The target is a PadR family transcriptional regulator from Micromonospora.

Target sequence: MDLSEQTFLILSALADQPRHGYAVVREVDQMTDGRIRLRAGTLYGALDRLVAQGLIAPDHDEVEKGRLRRFYKLTDAGADAIRAESQRMAGAVRLAEERLSKRAARNTPRLGTTG

Starting antibody Fv, with heavy and light chains each numbered sequentially: VH: DVQLQESGPSLVKPSQTLSLTCSVTGDSITRDSWSWIRKFPGNRLEYMGYVARSGTAYYNPSLKSRISITRDTSKNQYYLDLNSVTTEDTATYYCANYELAYWGQGTLVTVSA VL: DIVLTQSPATLSVTPGNSVSLSCRASQSIEDGLHWYQQKSHESPRLLIKYIDNRHSGIPSRFSGSGSGTDFTLSINSVETEDFGMYFCQQSDASPSTFGGGTKLEIK

Predicted starting complex, target first:
């Protein structure tokens, strides 16, 4: 299963503990140092789809300042999905680094300055 | 499909208790949290409160001394009780789930002597 | 209480044109800002939940946007079935509150 970057990050944000929807937004923002700030509707749409796919599940509800918040948890299937995606990413990273190393070797100028 | 229907009296005298029932079909009420909302003449909507999945109720502070929301999971129903009503409580009352995605048809309750 | 101020109070539009309806909150809203349509003698209908998540079955011409205190419901190419009242609602803070509504009517 190929996961989009957004999906991978959402699942990863639930990997260590259950979280409510907006806490996932904040966690993804922090995980990416502000590069990815999910819009609320995008997040809640993704959560609905991930529940339907069995990759996450409702965990419990809490009331915070009178507001009801639903917490979600990663399922075993969700954990398997991010492990598989992590393995694919690691392979792609190794490949890219090898090719960039070759590029750097070709582009490195020889030091010919006299100084 | 989840469906909600309000039932109860359409006329209540001042100082009495307004009591409404919401009957839910198509799913168990234990799987969601359930709200009461009212719409006054002039199109003003007021959120009255909800009963959480735990069975604990939470109320709009403006109504807290007068309102009670309860449920009966065996009948798949939940209830609104509003005490000491006045003519200012005349409104159309709606039941709905917490996210307000499923609504009853609404029932007009008139408070009049 | 968080006060939601909707503007304009009435918006007249020719079918086929696009419109934007404003909802302004008296305090910052994190994510619990929702939009509803209500036609005469009907119950409210959820359009958009959590600022920009279109509810199931809602046509794609409806979209939501905004953050902080300023929120917008956009309707691209208004159709005759779209006329009616539109309300915003916040669920961020207790008590939940509704805006005063915008009436969308045919020009």
């Amino acid at each position: 299963m190929d996961l989009s970057e957004q999906t991978f990050l959402i699942l990863s944000a639930l990997a260590d503990q259950p979280r409510h929807g907006y806490a996932v937004v904040r966690e993804v923002d922090q995980m990416t140092d502000g590069r990815i700030r999910l819009r609320a509707g995008t997040l809640y749409g993704a959560l609905d789809r991930l529940v339907a796919q069995g990759l996450i599940a409702p965990d419990h509800d809490e009331v915070e300042k009178g507001r009801l918040r639903r917490f979600y948890k990663l399922t075993d299937a969700g954990a398997d999905a991010i492990r598989a995606e992590s393995q694919r990413m690691a392979g792609a990273v190794r490949l890219a680094e090898e090719r960039l190393s070759k590029r750097a070797a070709r582009n490195t100028p020889r030091l010919g300055t006299t100084g | 499909d989840v469906q909600l229907q309000e039932s109860g009296p359409s006329l209540v005298k001042p100082s009495q208790t307004l009591s409404l029932t919401c009957s839910v079909t198509g799913d168990s009420i234990t799987r969601d949290s359930w709200s009461w909302i009212r719409k006054f003449p002039g199109n003003r909507l007021e959120y009255m409160g909800y009963v959480a999945r735990s069975g604990t109720a939470y109320y709009n502070p403006s109504l807290k001394s007068r309102i009670s929301i309860t449920r009966d999971t065996s009948k798949n129903q939940y209830y609104l009780d509003l005490n000491s009503v006045t003519t200012e409580d005349t409104a159309t009352y709606y039941c709905a789930n917490y996210e307000l995605a499923y609504w009853g048809q609404g029932t007009l309750v008139t408070v009049s002597a | 209480d968080i006060v939601l101020t909707q503007s304009p109070a009435t918006l007249s539009v020719t079918p086929g044109n696009s419109v934007s309806l404003s909802c302004r909150a008296s305090q910052s809203i994190e994510d619990g800002l929702h939009w509803y349509q209500q036609k005469s003698h009907e119950s409210p209908r959820l359009l958009i939940k959590y600022i920009d998540n279109r509810h199931s079955g809602i046509p794609s011409r409806f979209s939501g946007s905004g953050s902080g205190t300023d929120f917008t419901l956009s309707i691209n190419s208004v159709e005759t079935e779209d006329f009616g009242m539109y309300f915003c609602q916040q669920s961020d803070a207790s008590p939940s509150t509704f805006g005063g509504g915008t009436k969308l009517e045919i020009k």

The structures and binding effects described here, however plausible, are computed predictions rather than measurements.

## Step 1: Light N53L

Light N53, in CDR-L2, rests against target G41. Is the predicted effect of N53L on affinity positive, negative or null?

Result: Positive, and the variant becomes the current lead. Leucine touches target G41, Y44 and G45, while light Y50 gains contact with target A40. The glycines probably leave an exposed helix surface that a nonpolar side chain can cover.

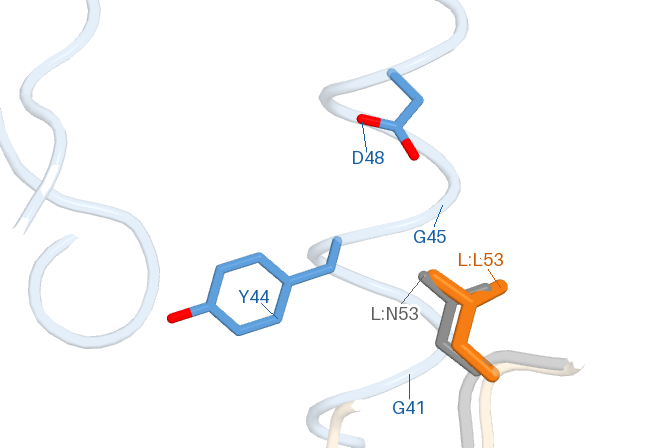
Light N53L beside target G41, Y44, G45 and D48, with the old side chain gray, the new one orange and target residues blue. Here and below, any dashes link polar atoms that lie close in one sampled model; the description keeps to bonds found in a majority of the models.

## Step 2: Light H55Q

Light H55, in CDR-L2, makes no lasting contact with the target. How does H55Q alter predicted recognition?

Result: Recognition worsens sharply, and the mutation is dropped. The variant has no reliable pose, and the contacts do not explain why.

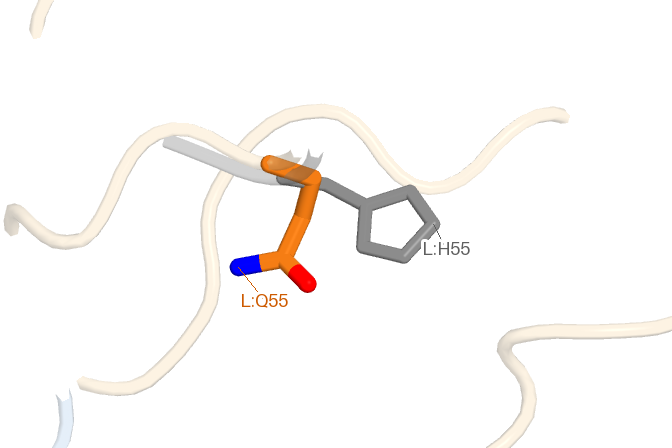
Light H55Q laid onto the earlier design's pose, with no target residue near enough to draw.

## Step 3: Light D31Y

Light D31, in CDR-L1, lies against target Y22 and Y44, hydrogen-bonds to Y44 and forms a salt bridge with R67. Is D31Y predicted to strengthen or weaken binding?

Result: Predicted to weaken it greatly, so aspartate stays. No dependable pose emerges. Removing the charge that pairs with target R67 is a plausible cause.

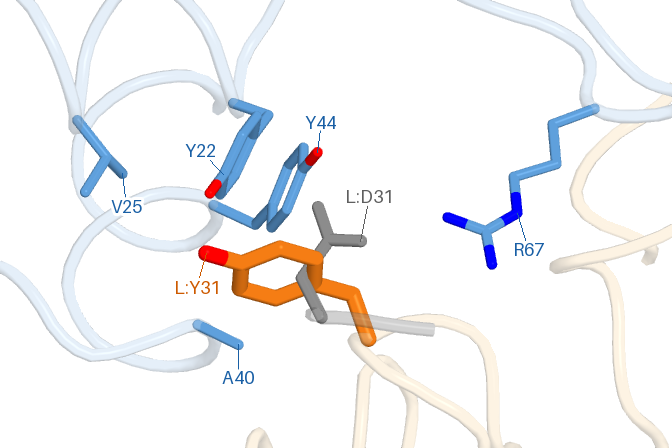
Light D31Y with target Y22, V25, A40, Y44 and R67.

## Step 4: Light G32W

Light G32, in CDR-L1, only grazes target R67. With G32W, would the modelled binder hold on more firmly?

Result: No, less firmly, and glycine is kept. The binder takes a different pose, with tryptophan against target V25 and R37. The original arrangement may have no room for so large a ring.

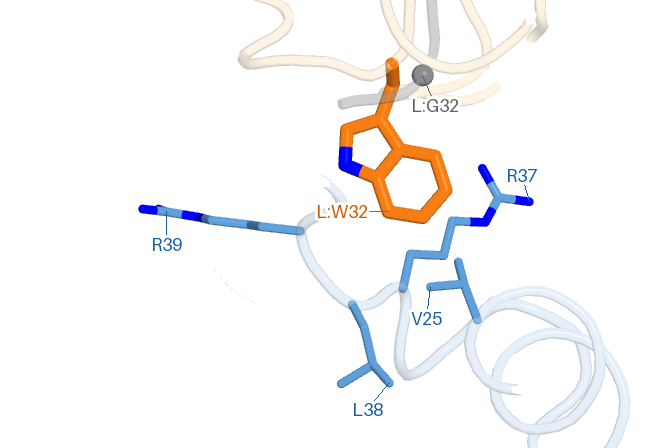
Light G32W with target V25, R37, L38 and R39, the old binder laid onto the new pose.

## Step 5: Light S91N

Light S91, in CDR-L3, hydrogen-bonds through its backbone to target R67. Is the computed effect of S91N on affinity positive, negative or null?

Result: Positive, and N91 joins L53 in the current lead. Asparagine makes the same backbone bond, so the contacts leave the gain unexplained.

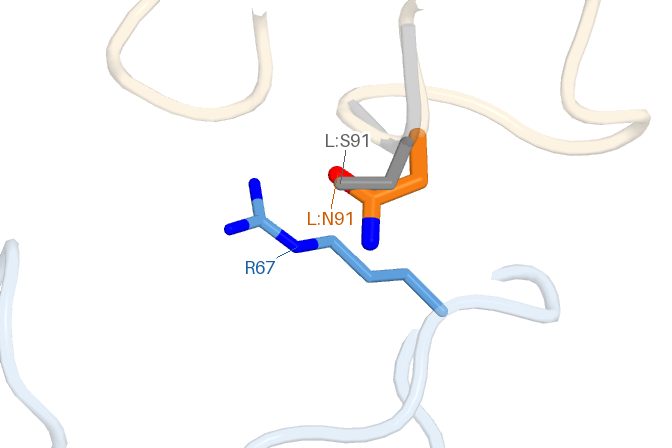
Light S91N beside target R67.

## Step 6: Heavy A52V

Heavy A52, in CDR-H2, has no consistent contact with the target. How does A52V change recognition in the model?

Result: Recognition improves, and the mutation is carried forward. Valine reaches target L68, a strand residue already touched by heavy Y50 and Y98. Its two extra methyl groups probably fill out this hydrophobic cluster.

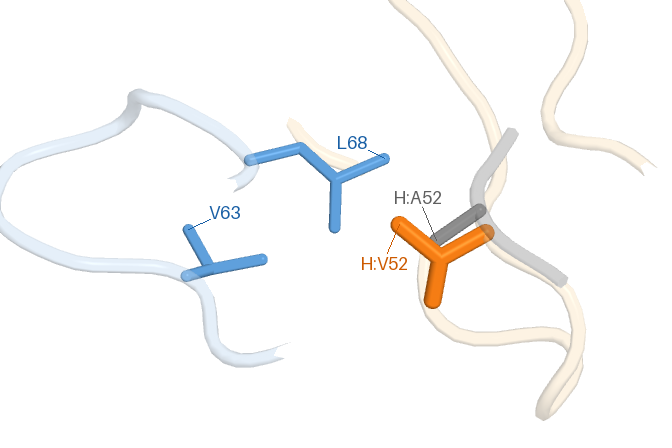
Heavy A52V near target V63 and L68.

## Step 7: Light L53I

Light L53 covers target G41, Y44 and G45. Is L53I expected to strengthen or weaken binding?

Result: Expected to weaken it greatly, so leucine stays. Isoleucine touches target A40, G41 and Y44 but misses G45. Light Y50 loses target A40, and light N91 loses its bond to target R67. Branching closer to the backbone may fit this helix poorly, even with similar size and hydrophobicity.

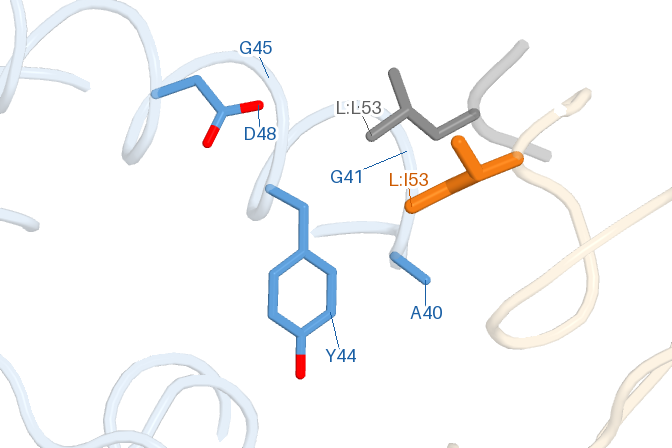
Light L53I with target A40, G41, Y44, G45 and D48.

## Step 8: Light D31I

Light D31 contacts target Y22, Y44 and R67. With D31I, would the predicted grip be firmer?

Result: No, far looser, and the current lead stands. Isoleucine lies against target Y22, A40 and Y44 but can form neither the hydrogen bond nor the salt bridge. The salt bridges from light E30 to target R26 and from light D92 to target R67 also disappear. Nonpolar contact seems a poor substitute for this polar network.

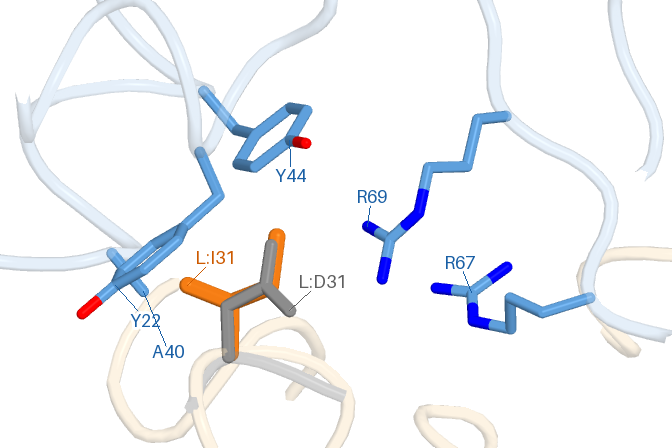
Light D31I among target Y22, A40, Y44, R67 and R69.

## Step 9: Heavy Y98L

Heavy Y98, in CDR-H3, presses against target L68 and hydrogen-bonds to its backbone. Is the predicted effect of Y98L on affinity positive, negative or null?

Result: Strongly negative, so tyrosine is retained. Leucine still touches target L68, but the hydrogen bond is gone. The site probably needs tyrosine's hydroxyl, its broad ring, or both.

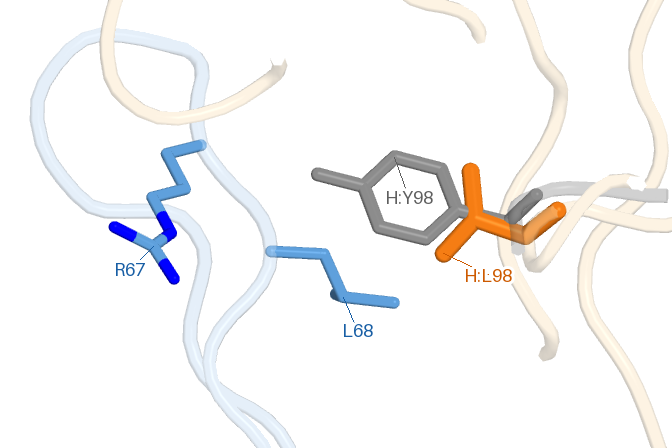
Heavy Y98L beside target R67 and L68.

## Step 10: Light D31H

Light D31 pairs with target R67, touches Y22 and hydrogen-bonds to Y44. How does D31H alter predicted recognition?

Result: Recognition worsens greatly, and histidine is set aside. It keeps the bond to target Y44 and touches Y22, V25, A40 and Y44, while light D92 gains a backbone bond to target R67. However, position 31 loses its salt bridge, and light E30 loses its link to target R26. This suggests that hydrogen bonding and added packing cannot replace the negative charge.

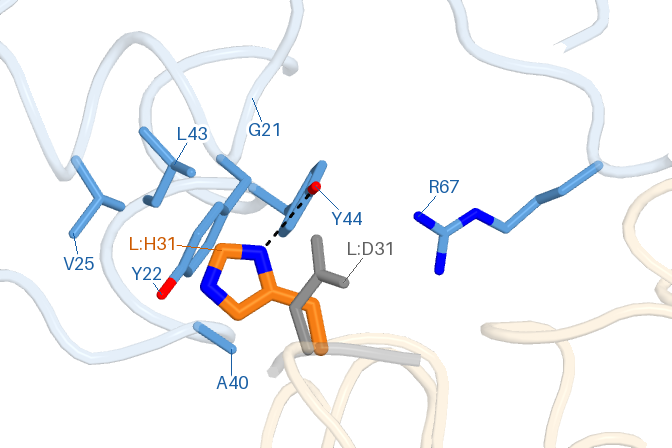
Light D31H surrounded by target G21, Y22, V25, A40, L43, Y44 and R67.

## Step 11: Light S94Q

Light S94, in CDR-L3, sits against target G66 in a loop. Is S94Q predicted to strengthen or weaken binding?

Result: Neither; predicted binding stays about the same, and the current lead keeps serine. Glutamine also touches target G66, apparently gaining nothing from its length. Light N91 loses its bond to target R67, which hints that this bond alone is not decisive.

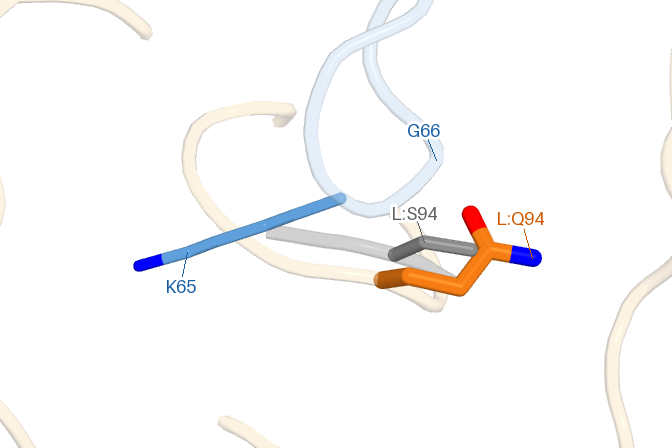
Light S94Q next to target K65 and G66.

## Step 12: Light L53S

Light L53 spans target G41, Y44 and G45. With L53S, would the modelled binder hold on more tightly?

Result: No, less tightly, so leucine remains. Serine reaches only target G41, as the original asparagine did. It is probably too short and polar to cover the helix face.

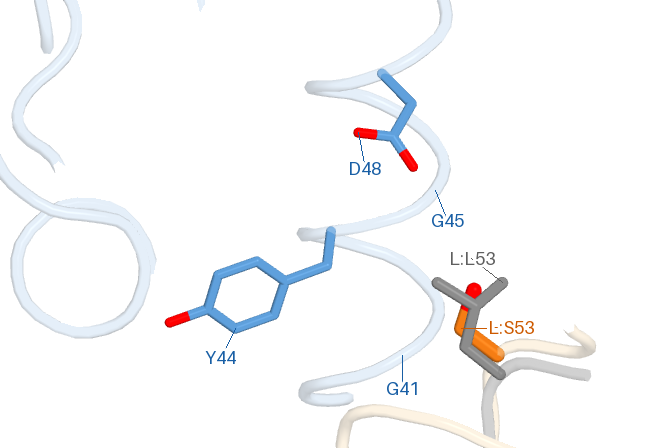
Light L53S with target G41, Y44, G45 and D48.

## Step 13: Light D31Y

Light D31 still contacts target Y22, Y44 and R67, but the current lead has acquired light S91N and heavy A52V since step 3. Is the computed effect of D31Y on affinity now positive, negative or null?

Result: Strongly negative, and aspartate stays. This time there is a pose, with tyrosine against target Y22 and Y44 but lacking aspartate's hydrogen bond and salt bridge. Light K49 gains a salt bridge to target D48, and light D92 gains a backbone bond to target R67 while light N91 loses one. The missing charge is again the likely cause.

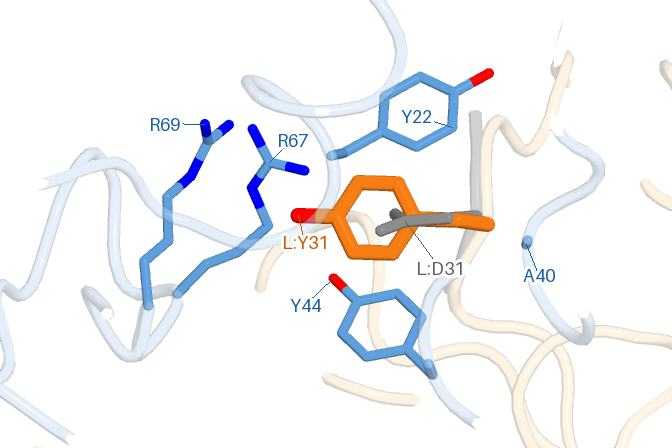
Light D31Y with target Y22, A40, Y44, R67 and R69.

## Step 14: Heavy Y58R

Heavy Y58, in CDR-H2, leans on target V63. How does Y58R change recognition in the model?

Result: Recognition worsens, and the mutation is not kept. Arginine still touches target V63, while light N91 loses its bond to target R67. An aromatic ring may suit valine better than a flexible, positive side chain does, especially on an arginine-rich surface.

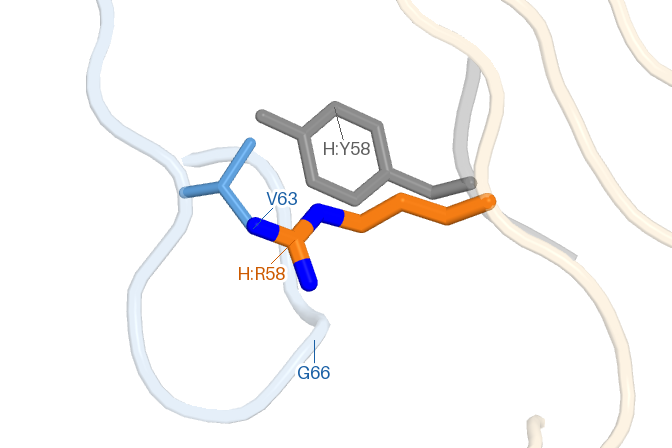
Heavy Y58R near target V63 and G66.

## Step 15: Light E30I

Light E30, in CDR-L1, touches target Y22 and forms salt bridges with R26 and R69. Is E30I expected to strengthen or weaken binding?

Result: Expected to weaken it, so glutamate stays. Isoleucine keeps the contact with target Y22 but forms neither salt bridge, and light D31 loses contact with that tyrosine. A new salt bridge between light K49 and target D48 apparently cannot compensate.

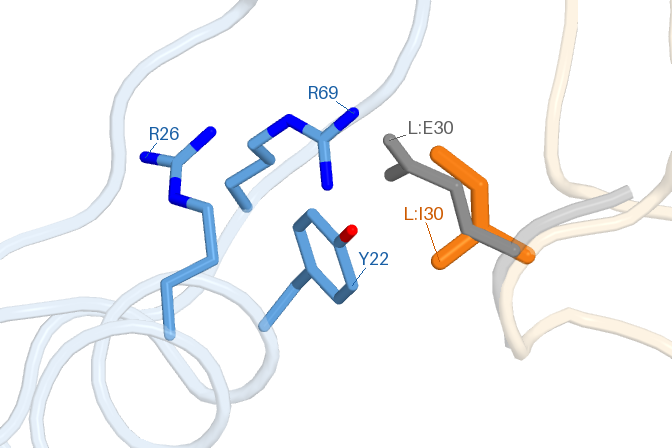
Light E30I beside target Y22, R26 and R69.

## The final design

The best design combines light N53L + light S91N + heavy A52V. It has a confidently modelled interface and is predicted to bind far better than the starting antibody.

Final sequence: VH: DVQLQESGPSLVKPSQTLSLTCSVTGDSITRDSWSWIRKFPGNRLEYMGYVVRSGTAYYNPSLKSRISITRDTSKNQYYLDLNSVTTEDTATYYCANYELAYWGQGTLVTVSA VL: DIVLTQSPATLSVTPGNSVSLSCRASQSIEDGLHWYQQKSHESPRLLIKYIDLRHSGIPSRFSGSGSGTDFTLSINSVETEDFGMYFCQQNDASPSTFGGGTKLEIK

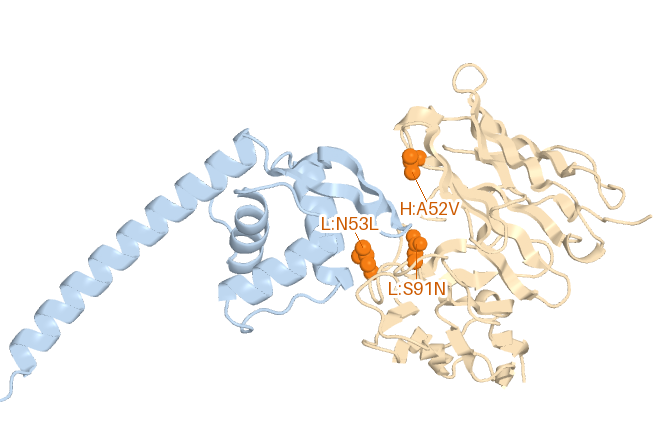
The whole final complex, with the target pale blue, the binder pale orange and side chains that differ from the start as orange spheres.

## What this target wants

The predictions favor acidic side chains facing the target's arginines: light E30 for R26 and R69, and above all light D31 for R67. Light D52 and D92 also pair with target R39 and R67, though neither was varied.

They also favor well-fitted nonpolar contacts. Leucine at light 53 covers the target helix at G41, Y44 and G45, and valine at heavy 52 meets target L68. Tyrosine is preferred at heavy 98, where it bonds to that leucine's backbone, and at heavy 58, against target V63. Asparagine is favored at light 91 for unclear reasons, while light 94 accepts serine or glutamine.

The models argue against removing the CDR-L1 negative charges, crowding light 32, putting isoleucine or a small polar residue at light 53, or placing arginine at heavy 58. They also favor keeping light H55, even without a steady target contact.